Substitutions in an antibody Fv against a Mammaliicoccus DUF771 protein

The starting design was an antibody Fv modelled against a DUF771 domain-containing protein from Mammaliicoccus. It sat on a mostly helical surface and its adjoining loops, with the heavy chain making most of the contacts.

Target sequence: MQQQLNATINIPSEFILITKVEYEQLLNNHNEGKFISLKELANHLDCSPQWLKENILFNPRYKNDLKEFVHYPSSSGEKYHIHQKRAYEYFDKHSISIFDRKNK

Starting design: VH: EVQLVQSGAEVKKPGSSVKVSCKASGGTFSYNIFSWVRQAPGQGLEWMGVIKLSLGYINYAQKFQGRVTITADESTSTAYMELSSLRSEDTAVYYCARVSRIQHYFQSWGQGTLVTVSS VL: NFMLTQPHSVSESPGKTVTISCTRSSGSIEDNKVQWYQQRPGSAPTTVIYEDKNRPSGVPDRFSGSIDSSSNSASLTISGLKTEDEADYYCQSLDISLFIFVFGGGTKLTVL

Predicted starting complex, target first:
């Protein structure tokens, strides 16, 4: 049995106490679950945000695929939240095949 | 913005090969699409081929099929175009260009590399 | 494969309007997007129109693009011509199903 001492340790207000498990979960979420804005996705895709909305995000042909990783704003003033990894992989894989269907 | 810097001018003899490099900066290199375009003196632009790095997708213009090889090195962020069995009519400025990932136009162009093929 | 045919040269006075045509030999111009590139002597090309009619940031709105499906052609129109518009202009299209790119022969614009 390990003996224990009780002590008070003050955590300055600019710091927060978290467990190692929580810290590792935050690191994993940052690397694998990062979400990006419409502007960030548009910059990655080499297009304007407006073009991306008009031709891709509001195109019914792609809506079922996109809702897997795009959170569309539901009211005025809400921002897009787009899963970075899933979006980059989707558009990388499908950029040639999806967009060769020109009756859009 | 992706900037493209190409290797310097070269003078080659007929029958030899040339390998032009194109170093890309900005963005994630593995998601880039690179195309090579040449322009003979006083002539128009002529498409040579394209590579989409992440998928290993490569397509060449029919005219250059069998003589051109387009590659890339992710560790150095550099795309390459090699043209073999050079002839005098291959004298041209060779451009690399980055193809827009989703709109598929040549959005960024390198400065060009003059390749002179002379006997 | 297909060809894109442009006039070899066009000229017009400053302040006027010029139109450069680009005719596709086979396949539908409507089904494949057309780009327009400007090239000044000694320089790499730059994009002035993409996807038939769109302007990249920084390109003046006096540059416009259009498609005429009945003649299977695209047009670049430059209004309010300036001497700085003097350059070579190339149309470009792709066959998206084969992922191949084709340039027109180029048009030399002279502003007199």
């Amino acid at each position: 049995m390990q003996q224990q001492l009780n002590a008070t340790i003050n955590i300055p207000s600019e710091f927060i106490l978290i467990t190692k498990v929580e810290y590792e979960q935050l690191l994993n979420n940052h690397n694998e679950g990062k979400f990006i804005s419409l502007k960030e996705l548009a910059n990655h895709l080499d297009c304007s945000p407006q073009w991306l909305k008009e031709n891709i995000l509001f195109n019914p042909r792609y809506k079922n695929d996109l809702k897997e990783f795009v959170h569309y704003p539901s009211s005025s003033g809400e921002k897009y939240h787009i899963h970075q990894k899933r979006a980059y992989e989707y558009f990388d894989k499908h950029s040639i095949s999806i967009f060769d269907r020109k009756n859009k | 913005e992706v900037q493209l810097v190409q290797s310097g001018a070269e003078v080659k003899k007929p029958g030899s090969s040339v390998k032009v490099s194109c170093k890309a900066s900005g963005g994630t290199f593995s998601y880039n699409i690179f195309s090579w375009v040449r322009q003979a003196p006083g002539q128009g632009l002529e498409w040579m081929g394209v590579i989409k790095l992440s998928l290993g997708y490569i397509n060449y213009a029919q005219k250059f099929q069998g003589r051109v090889t387009i590659t890339a090195d992710e560790s150095t962020s550099t795309a390459y175009m090699e043209l073999s069995s050079l002839r005098s009519e291959d004298t041209a400025v060779y451009y690399c260009a980055r193809v827009s990932r989703i709109q598929h136009y040549f959005q960024s162009w390198g400065q060009g590399t003059l390749v002179t093929v002379s006997s | 494969n297909f060809m894109l045919t442009q006039p070899h040269s066009v000229s017009e006075s400053p302040g006027k309007t010029v139109t450069i045509s680009c005719t596709r030999s086979s396949g539908s111009i409507e089904d494949n997007k057309v780009q327009w590139y400007q090239q000044r002597p000694g320089s790499a090309p730059t994009t002035v129109i993409y996807e038939d009619k769109n302007r990249p940031s920084g390109v003046p709105d006096r540059f416009s693009g259009s498609i005429d499906s009945s003649s299977n052609s695209a047009s670049l129109t430059i209004s309010g011509l300036k001497t700085e518009d003097e350059a070579d202009y190339y149309c470009q299209s792709l066959d998206i199903s084969l992922f191949i790119f084709v340039f027109g022969g180029g048009t030399k614009l002279t502003v007199l």

All structures here were computed, and every effect comes from how a predicted interface was rated, with nothing measured in the lab. Residues are numbered sequentially along each chain, without an antibody numbering scheme.

In CDR-H3, heavy-chain I102 lay among a cluster of hydrophobic target residues, while heavy-chain R98, S100, R101 and Q107 gathered around target D46. Another aspartate, target D92, met heavy-chain Y31, K52 and S54. Light-chain E51 hydrogen-bonded to target W51, and CDR-L3 rested near the target's C-terminus. Each variant was built on the best design so far, called the template, and compared with it.

Heavy-chain S100->D was predicted to impair binding severely. The serine had hydrogen-bonded to the backbone of target D46, and with aspartate the complex could not be placed reliably. A charged aspartate side chain cannot donate a hydrogen bond, and here it would sit beside another carboxylate, so repulsion is a likely cause. The starting design remained the template.

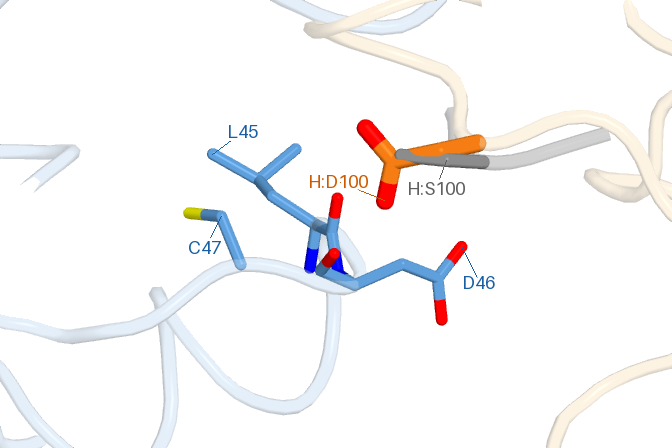
Heavy-chain S100->D is overlaid on the template's pose near target L45, D46 and C47, with the old side chain gray, the new one orange and target residues blue. Dashes in these pictures mark polar contacts in a single prediction; the description keeps to bonds found in a majority of the models.

The next variant, heavy-chain I102->F, impaired predicted binding and was set aside. Isoleucine had nestled among target L45, C47, W51, I56, F91 and F99, whereas the phenylalanine variant gave no dependable arrangement. Both side chains are hydrophobic, which suggests a problem of shape: a larger, flat ring may not fit where a compact, branched chain did.

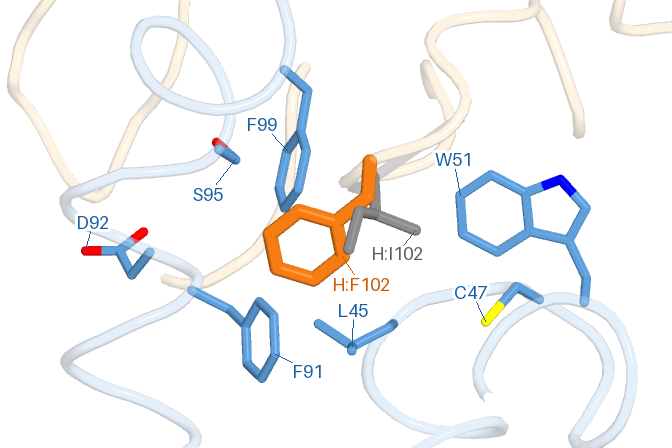
Heavy-chain I102->F is overlaid on the template's pose among target L45, C47, W51, F91 and F99.

In CDR-H2, heavy-chain K52->N was predicted to impair binding. The lysine had formed a salt bridge with target D92, hydrogen-bonded to its backbone, and lain against both that residue and target I96. The variant's contacts were too uncertain to read, but a short, neutral asparagine would presumably lack both the reach and the charge for this job. Lysine stayed.

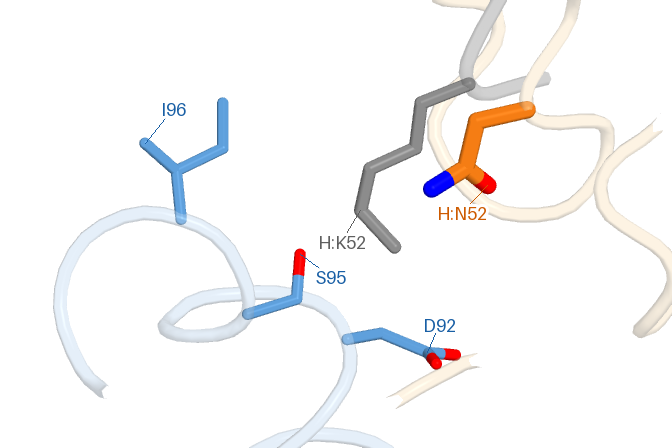
Heavy-chain K52->N is shown with target D92, S95 and I96.

With light-chain I96->T, binding was predicted to improve. This CDR-L3 isoleucine had rested against target D100 and K102, and threonine kept only the D100 contact. Elsewhere, heavy-chain H104 came into contact with target S95 and D100, hydrogen-bonding to the latter. A small polar residue probably suited this charged loop better, and may have let CDR-H3 settle closer. This variant became the template.

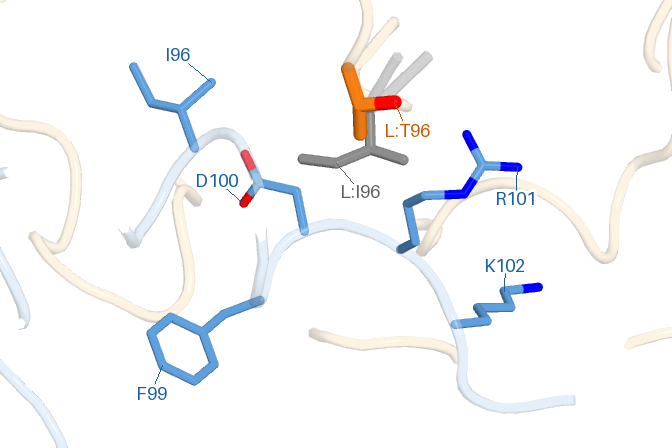
Light-chain I96->T is shown beside target D100, R101 and K102.

Light-chain E30->D left predicted binding essentially unchanged. The CDR-L1 glutamate had only grazed target K102, and the aspartate made a similarly faint contact with target K104. Shortening an acid at the rim of the interface apparently mattered little, and the template kept its glutamate.

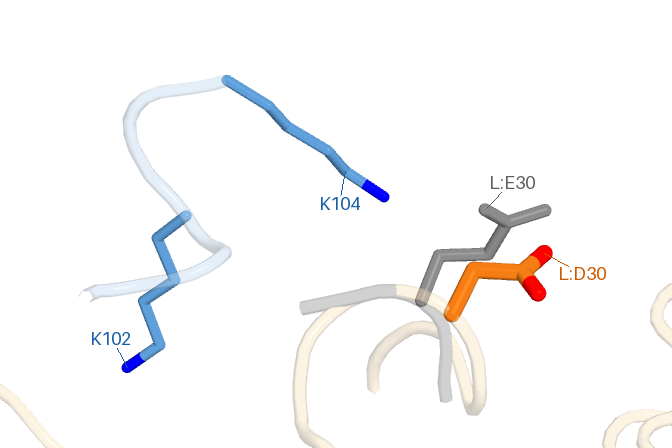
Light-chain E30->D is shown with target K102 and K104.

Heavy-chain H104->S made no appreciable difference to predicted binding. Histidine's contacts with target S95 and D100 gave way to a serine contact with target F99, and the Fv shifted. Heavy-chain K52 gained a hydrogen bond to target S95, light-chain K33 gained one to the backbone of target R101, and heavy-chain I102 traded target F99 for I98. Meanwhile, heavy-chain Q103 left target C47, and heavy-chain Q107 lost its bond to the target D46 backbone. The gains and losses may have cancelled, and the substitution was not kept.

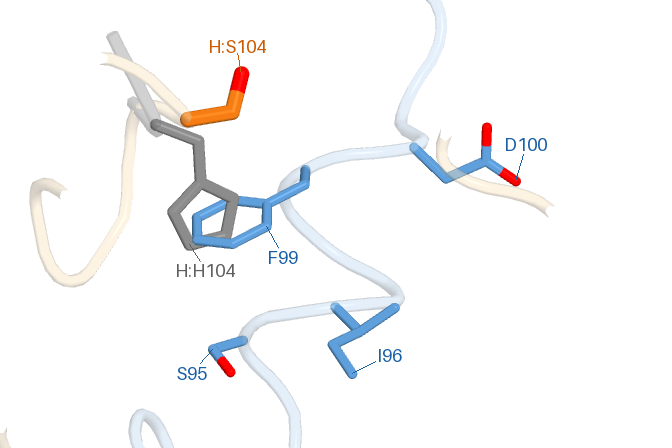
Heavy-chain H104->S is shown with target S95, I96, F99 and D100.

Predicted binding was greatly impaired by heavy-chain Q103->K. Glutamine had lain against target C47 and W51, and the lysine variant had no well-defined position on the target. One plausible reading is that a neutral amide could sit at the edge of the hydrophobic cluster, where a charged amine would pay too much to shed its water. The template was unchanged.

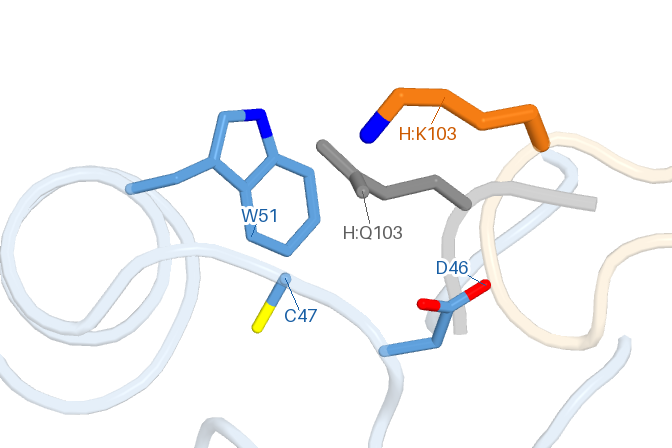
Heavy-chain Q103->K is shown with target D46, C47 and W51.

Light-chain L94->K was predicted to impair binding sharply and was dropped. The leucine had touched target D100, and no trustworthy complex emerged with lysine. A positive charge near an aspartate might have seemed attractive, so that contact does not explain the result. The leucine may have helped hold CDR-L3 in shape.

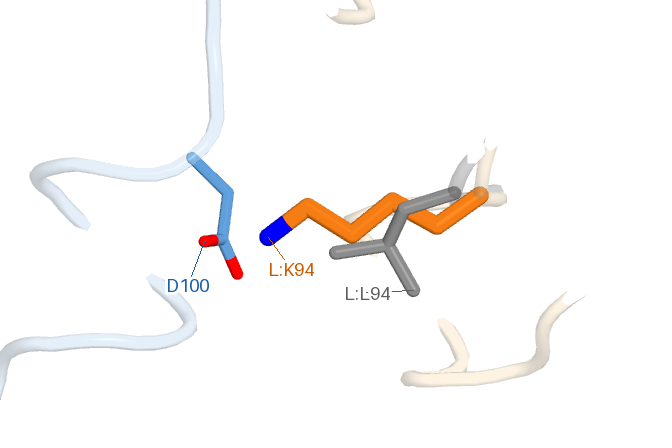
Light-chain L94->K is overlaid on the template's pose beside target D100.

The variant carrying heavy-chain R98->N showed heavily impaired binding in the prediction. Arginine had made a salt bridge to target D46 from the base of CDR-H3, and with asparagine the docking became uncertain. The shorter, uncharged side chain could not replace that ion pair, which probably helped anchor the loop. Arginine was retained.

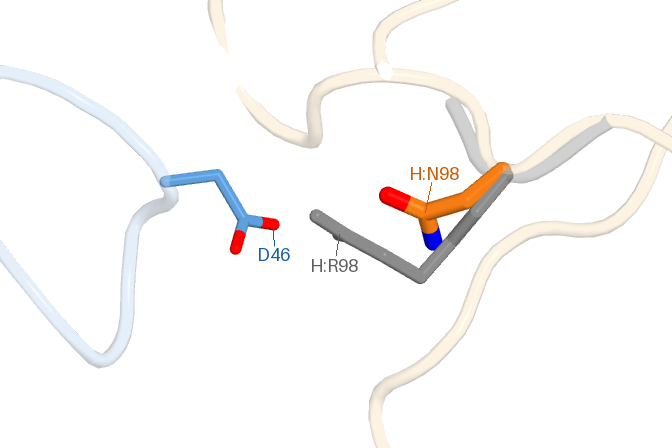
Heavy-chain R98->N is overlaid on the template's pose beside target D46.

Heavy-chain R101->S was also predicted to impair binding by a wide margin. This arginine had run along target H44, L45 and D46, making a salt bridge to D46 and a hydrogen bond to the H44 backbone, while its own backbone bonded to D46. Serine gave no reliable placement, probably because it was too small to cover that stretch and offered no charge. The template stood.

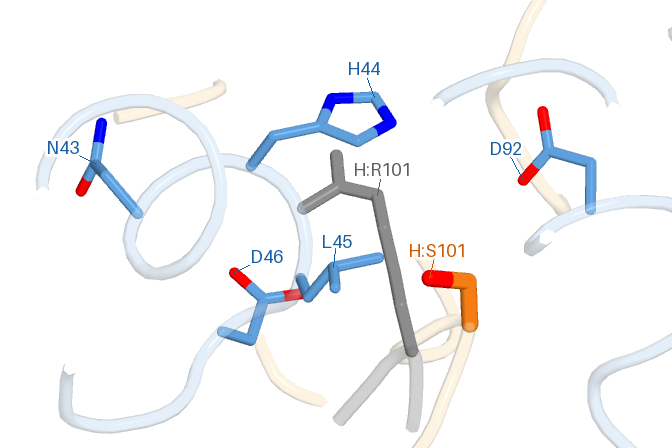
Heavy-chain R101->S is shown with target N43, H44, L45, D46 and D92.

Toward the end of CDR-H3, heavy-chain Q107->I improved predicted binding. Glutamine's hydrogen bond to the backbone of target D46 was replaced by isoleucine packing against the same residue. Heavy-chain H104 moved its packing from target D100 to F99, heavy-chain I102 lost touch with target F99, and light-chain D31 lost a salt bridge to target K104. These contacts do not clearly account for the gain, though a beta-branched residue may have steadied the base of the loop. The substitution joined light-chain I96->T in the template.

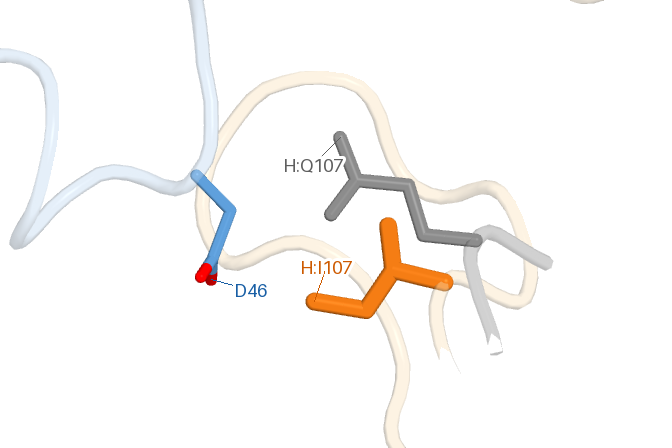
Heavy-chain Q107->I is shown beside target D46.

Predicted binding held about level with heavy-chain S54->N. Serine had hydrogen-bonded to target D92, and asparagine did the same while adding some packing against it. Either small polar side chain seemed able to supply the bond, so the template kept serine.

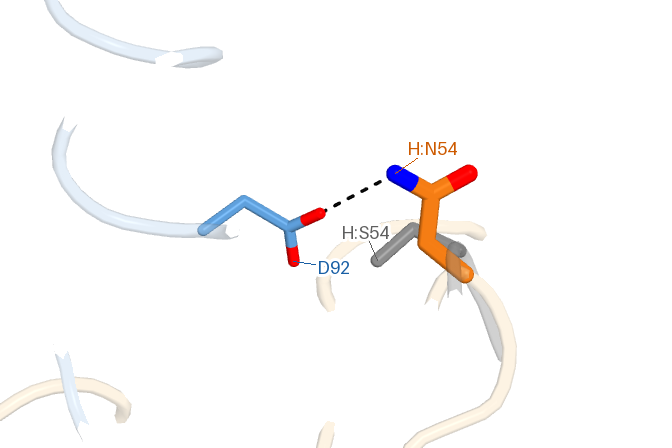
Heavy-chain S54->N is shown beside target D92.

Heavy-chain R101->N was predicted to impair binding. Asparagine preserved the hydrogen bond to the target H44 backbone, the contact with target L45 and the main-chain bond to target D46, but gave up the salt bridge and the packing against H44. Heavy-chain I102 gained a backbone-to-backbone bond with target L45, while heavy-chain K52 lost its bond to the target D92 backbone. Taken with the serine variant, this suggests that an amide could do part of arginine's work, but that length and charge still counted. Arginine stayed.

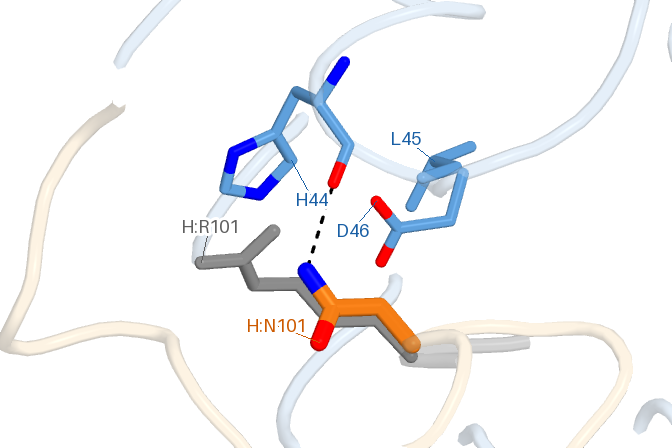
Heavy-chain R101->N is shown with target H44, L45 and D46.

Heavy-chain Y57->I, in CDR-H2, was predicted to improve binding. Tyrosine had made no consistent contact with the target, and isoleucine only brushed target I96. However, heavy-chain K52 regained its packing against target I96, and heavy-chain I102 recovered target F99 as heavy-chain H104 let it go. The benefit was probably indirect, with the smaller side chain allowing other residues to seat better. This substitution was carried forward.

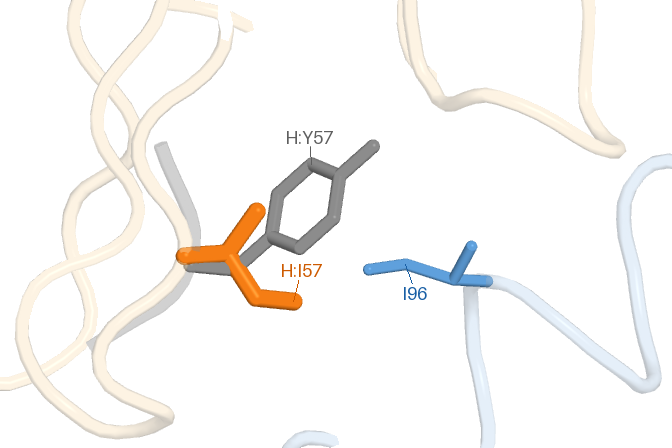
Heavy-chain Y57->I is shown beside target I96.

With heavy-chain I102->R, predicted binding was drastically impaired. Isoleucine had filled the space lined by target L45, C47, W51, I56, F91 and F99, and the arginine variant found no convincing way to dock. Burying a long, charged side chain there would likely be costly. Together with the phenylalanine result, this pointed to a pocket selective for both size and nonpolar character, and isoleucine was kept.

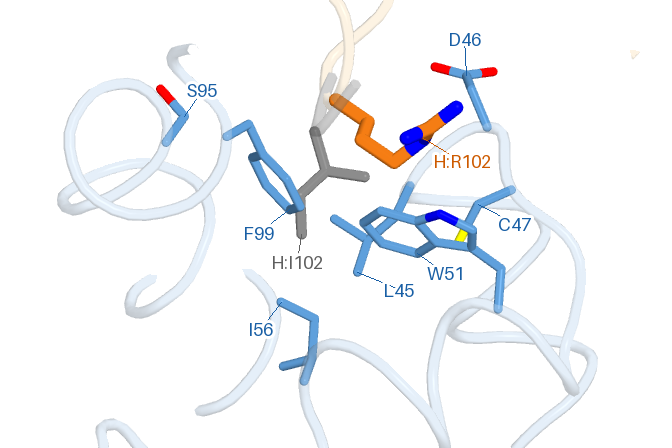
Heavy-chain I102->R is overlaid on the template's pose among target L45, C47, W51, I56 and F99.

Light-chain D31->R was predicted to leave binding much as it was. Both side chains merely skimmed target K102, and elsewhere heavy-chain I102 gained a backbone-to-backbone bond with target L45. That even a charge reversal made so little difference suggests this CDR-L1 position was largely exposed to solvent. It was not adopted.

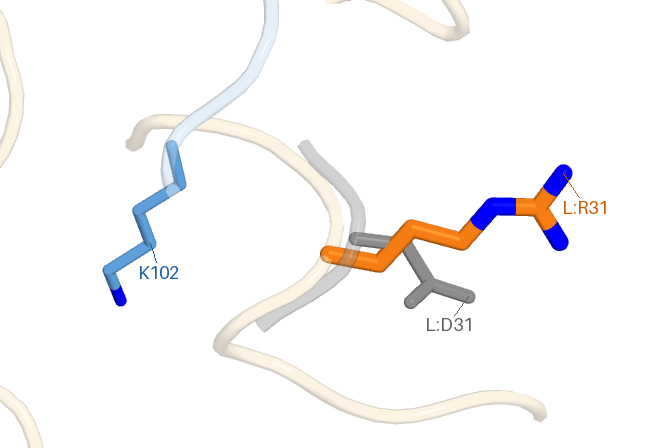
Light-chain D31->R is shown beside target K102.

The best design overall was light-chain I96->T + heavy-chain Q107->I + heavy-chain Y57->I. Its predicted binding was greatly improved over the start, and its interface was modelled with moderate confidence.

Final design: VH: EVQLVQSGAEVKKPGSSVKVSCKASGGTFSYNIFSWVRQAPGQGLEWMGVIKLSLGIINYAQKFQGRVTITADESTSTAYMELSSLRSEDTAVYYCARVSRIQHYFISWGQGTLVTVSS VL: NFMLTQPHSVSESPGKTVTISCTRSSGSIEDNKVQWYQQRPGSAPTTVIYEDKNRPSGVPDRFSGSIDSSSNSASLTISGLKTEDEADYYCQSLDTSLFIFVFGGGTKLTVL

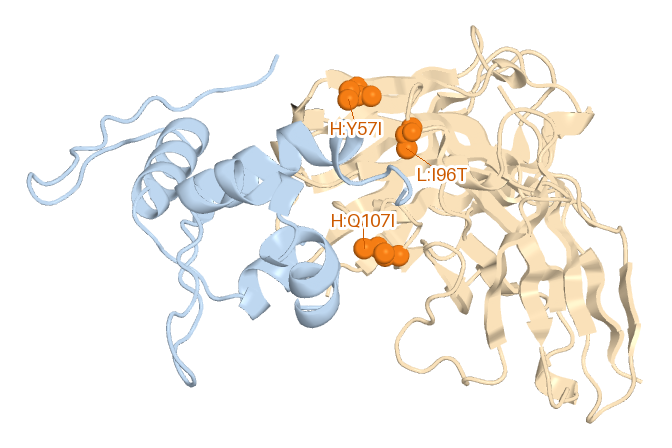
The whole final complex is shown with the target pale blue, the binder pale orange and the side chains that differ from the start as orange spheres.

For this target, the predictions favored an interface centered on CDR-H3, with a compact, branched hydrophobe at heavy-chain 102 and neutral glutamine beside it at 103, against target C47 and W51. Target D46 was best served by arginines at heavy-chain 98 and 101 and a small hydrogen-bonding residue at heavy-chain 100. Target D92 was best matched by lysine at heavy-chain 52, supported by serine or asparagine at 54.

Around that core, the predictions preferred isoleucine at heavy-chain 57 and 107, threonine at light-chain 96 and leucine at light-chain 94, while heavy-chain 104 and light-chain 30 and 31 tolerated the substitutions tried. They disfavored placing an acid beside target D46, replacing the basic residues that met the two target aspartates with short neutral ones, introducing lysine at heavy-chain 103 or light-chain 94, and putting a bulky ring or a charge into the hydrophobic pocket.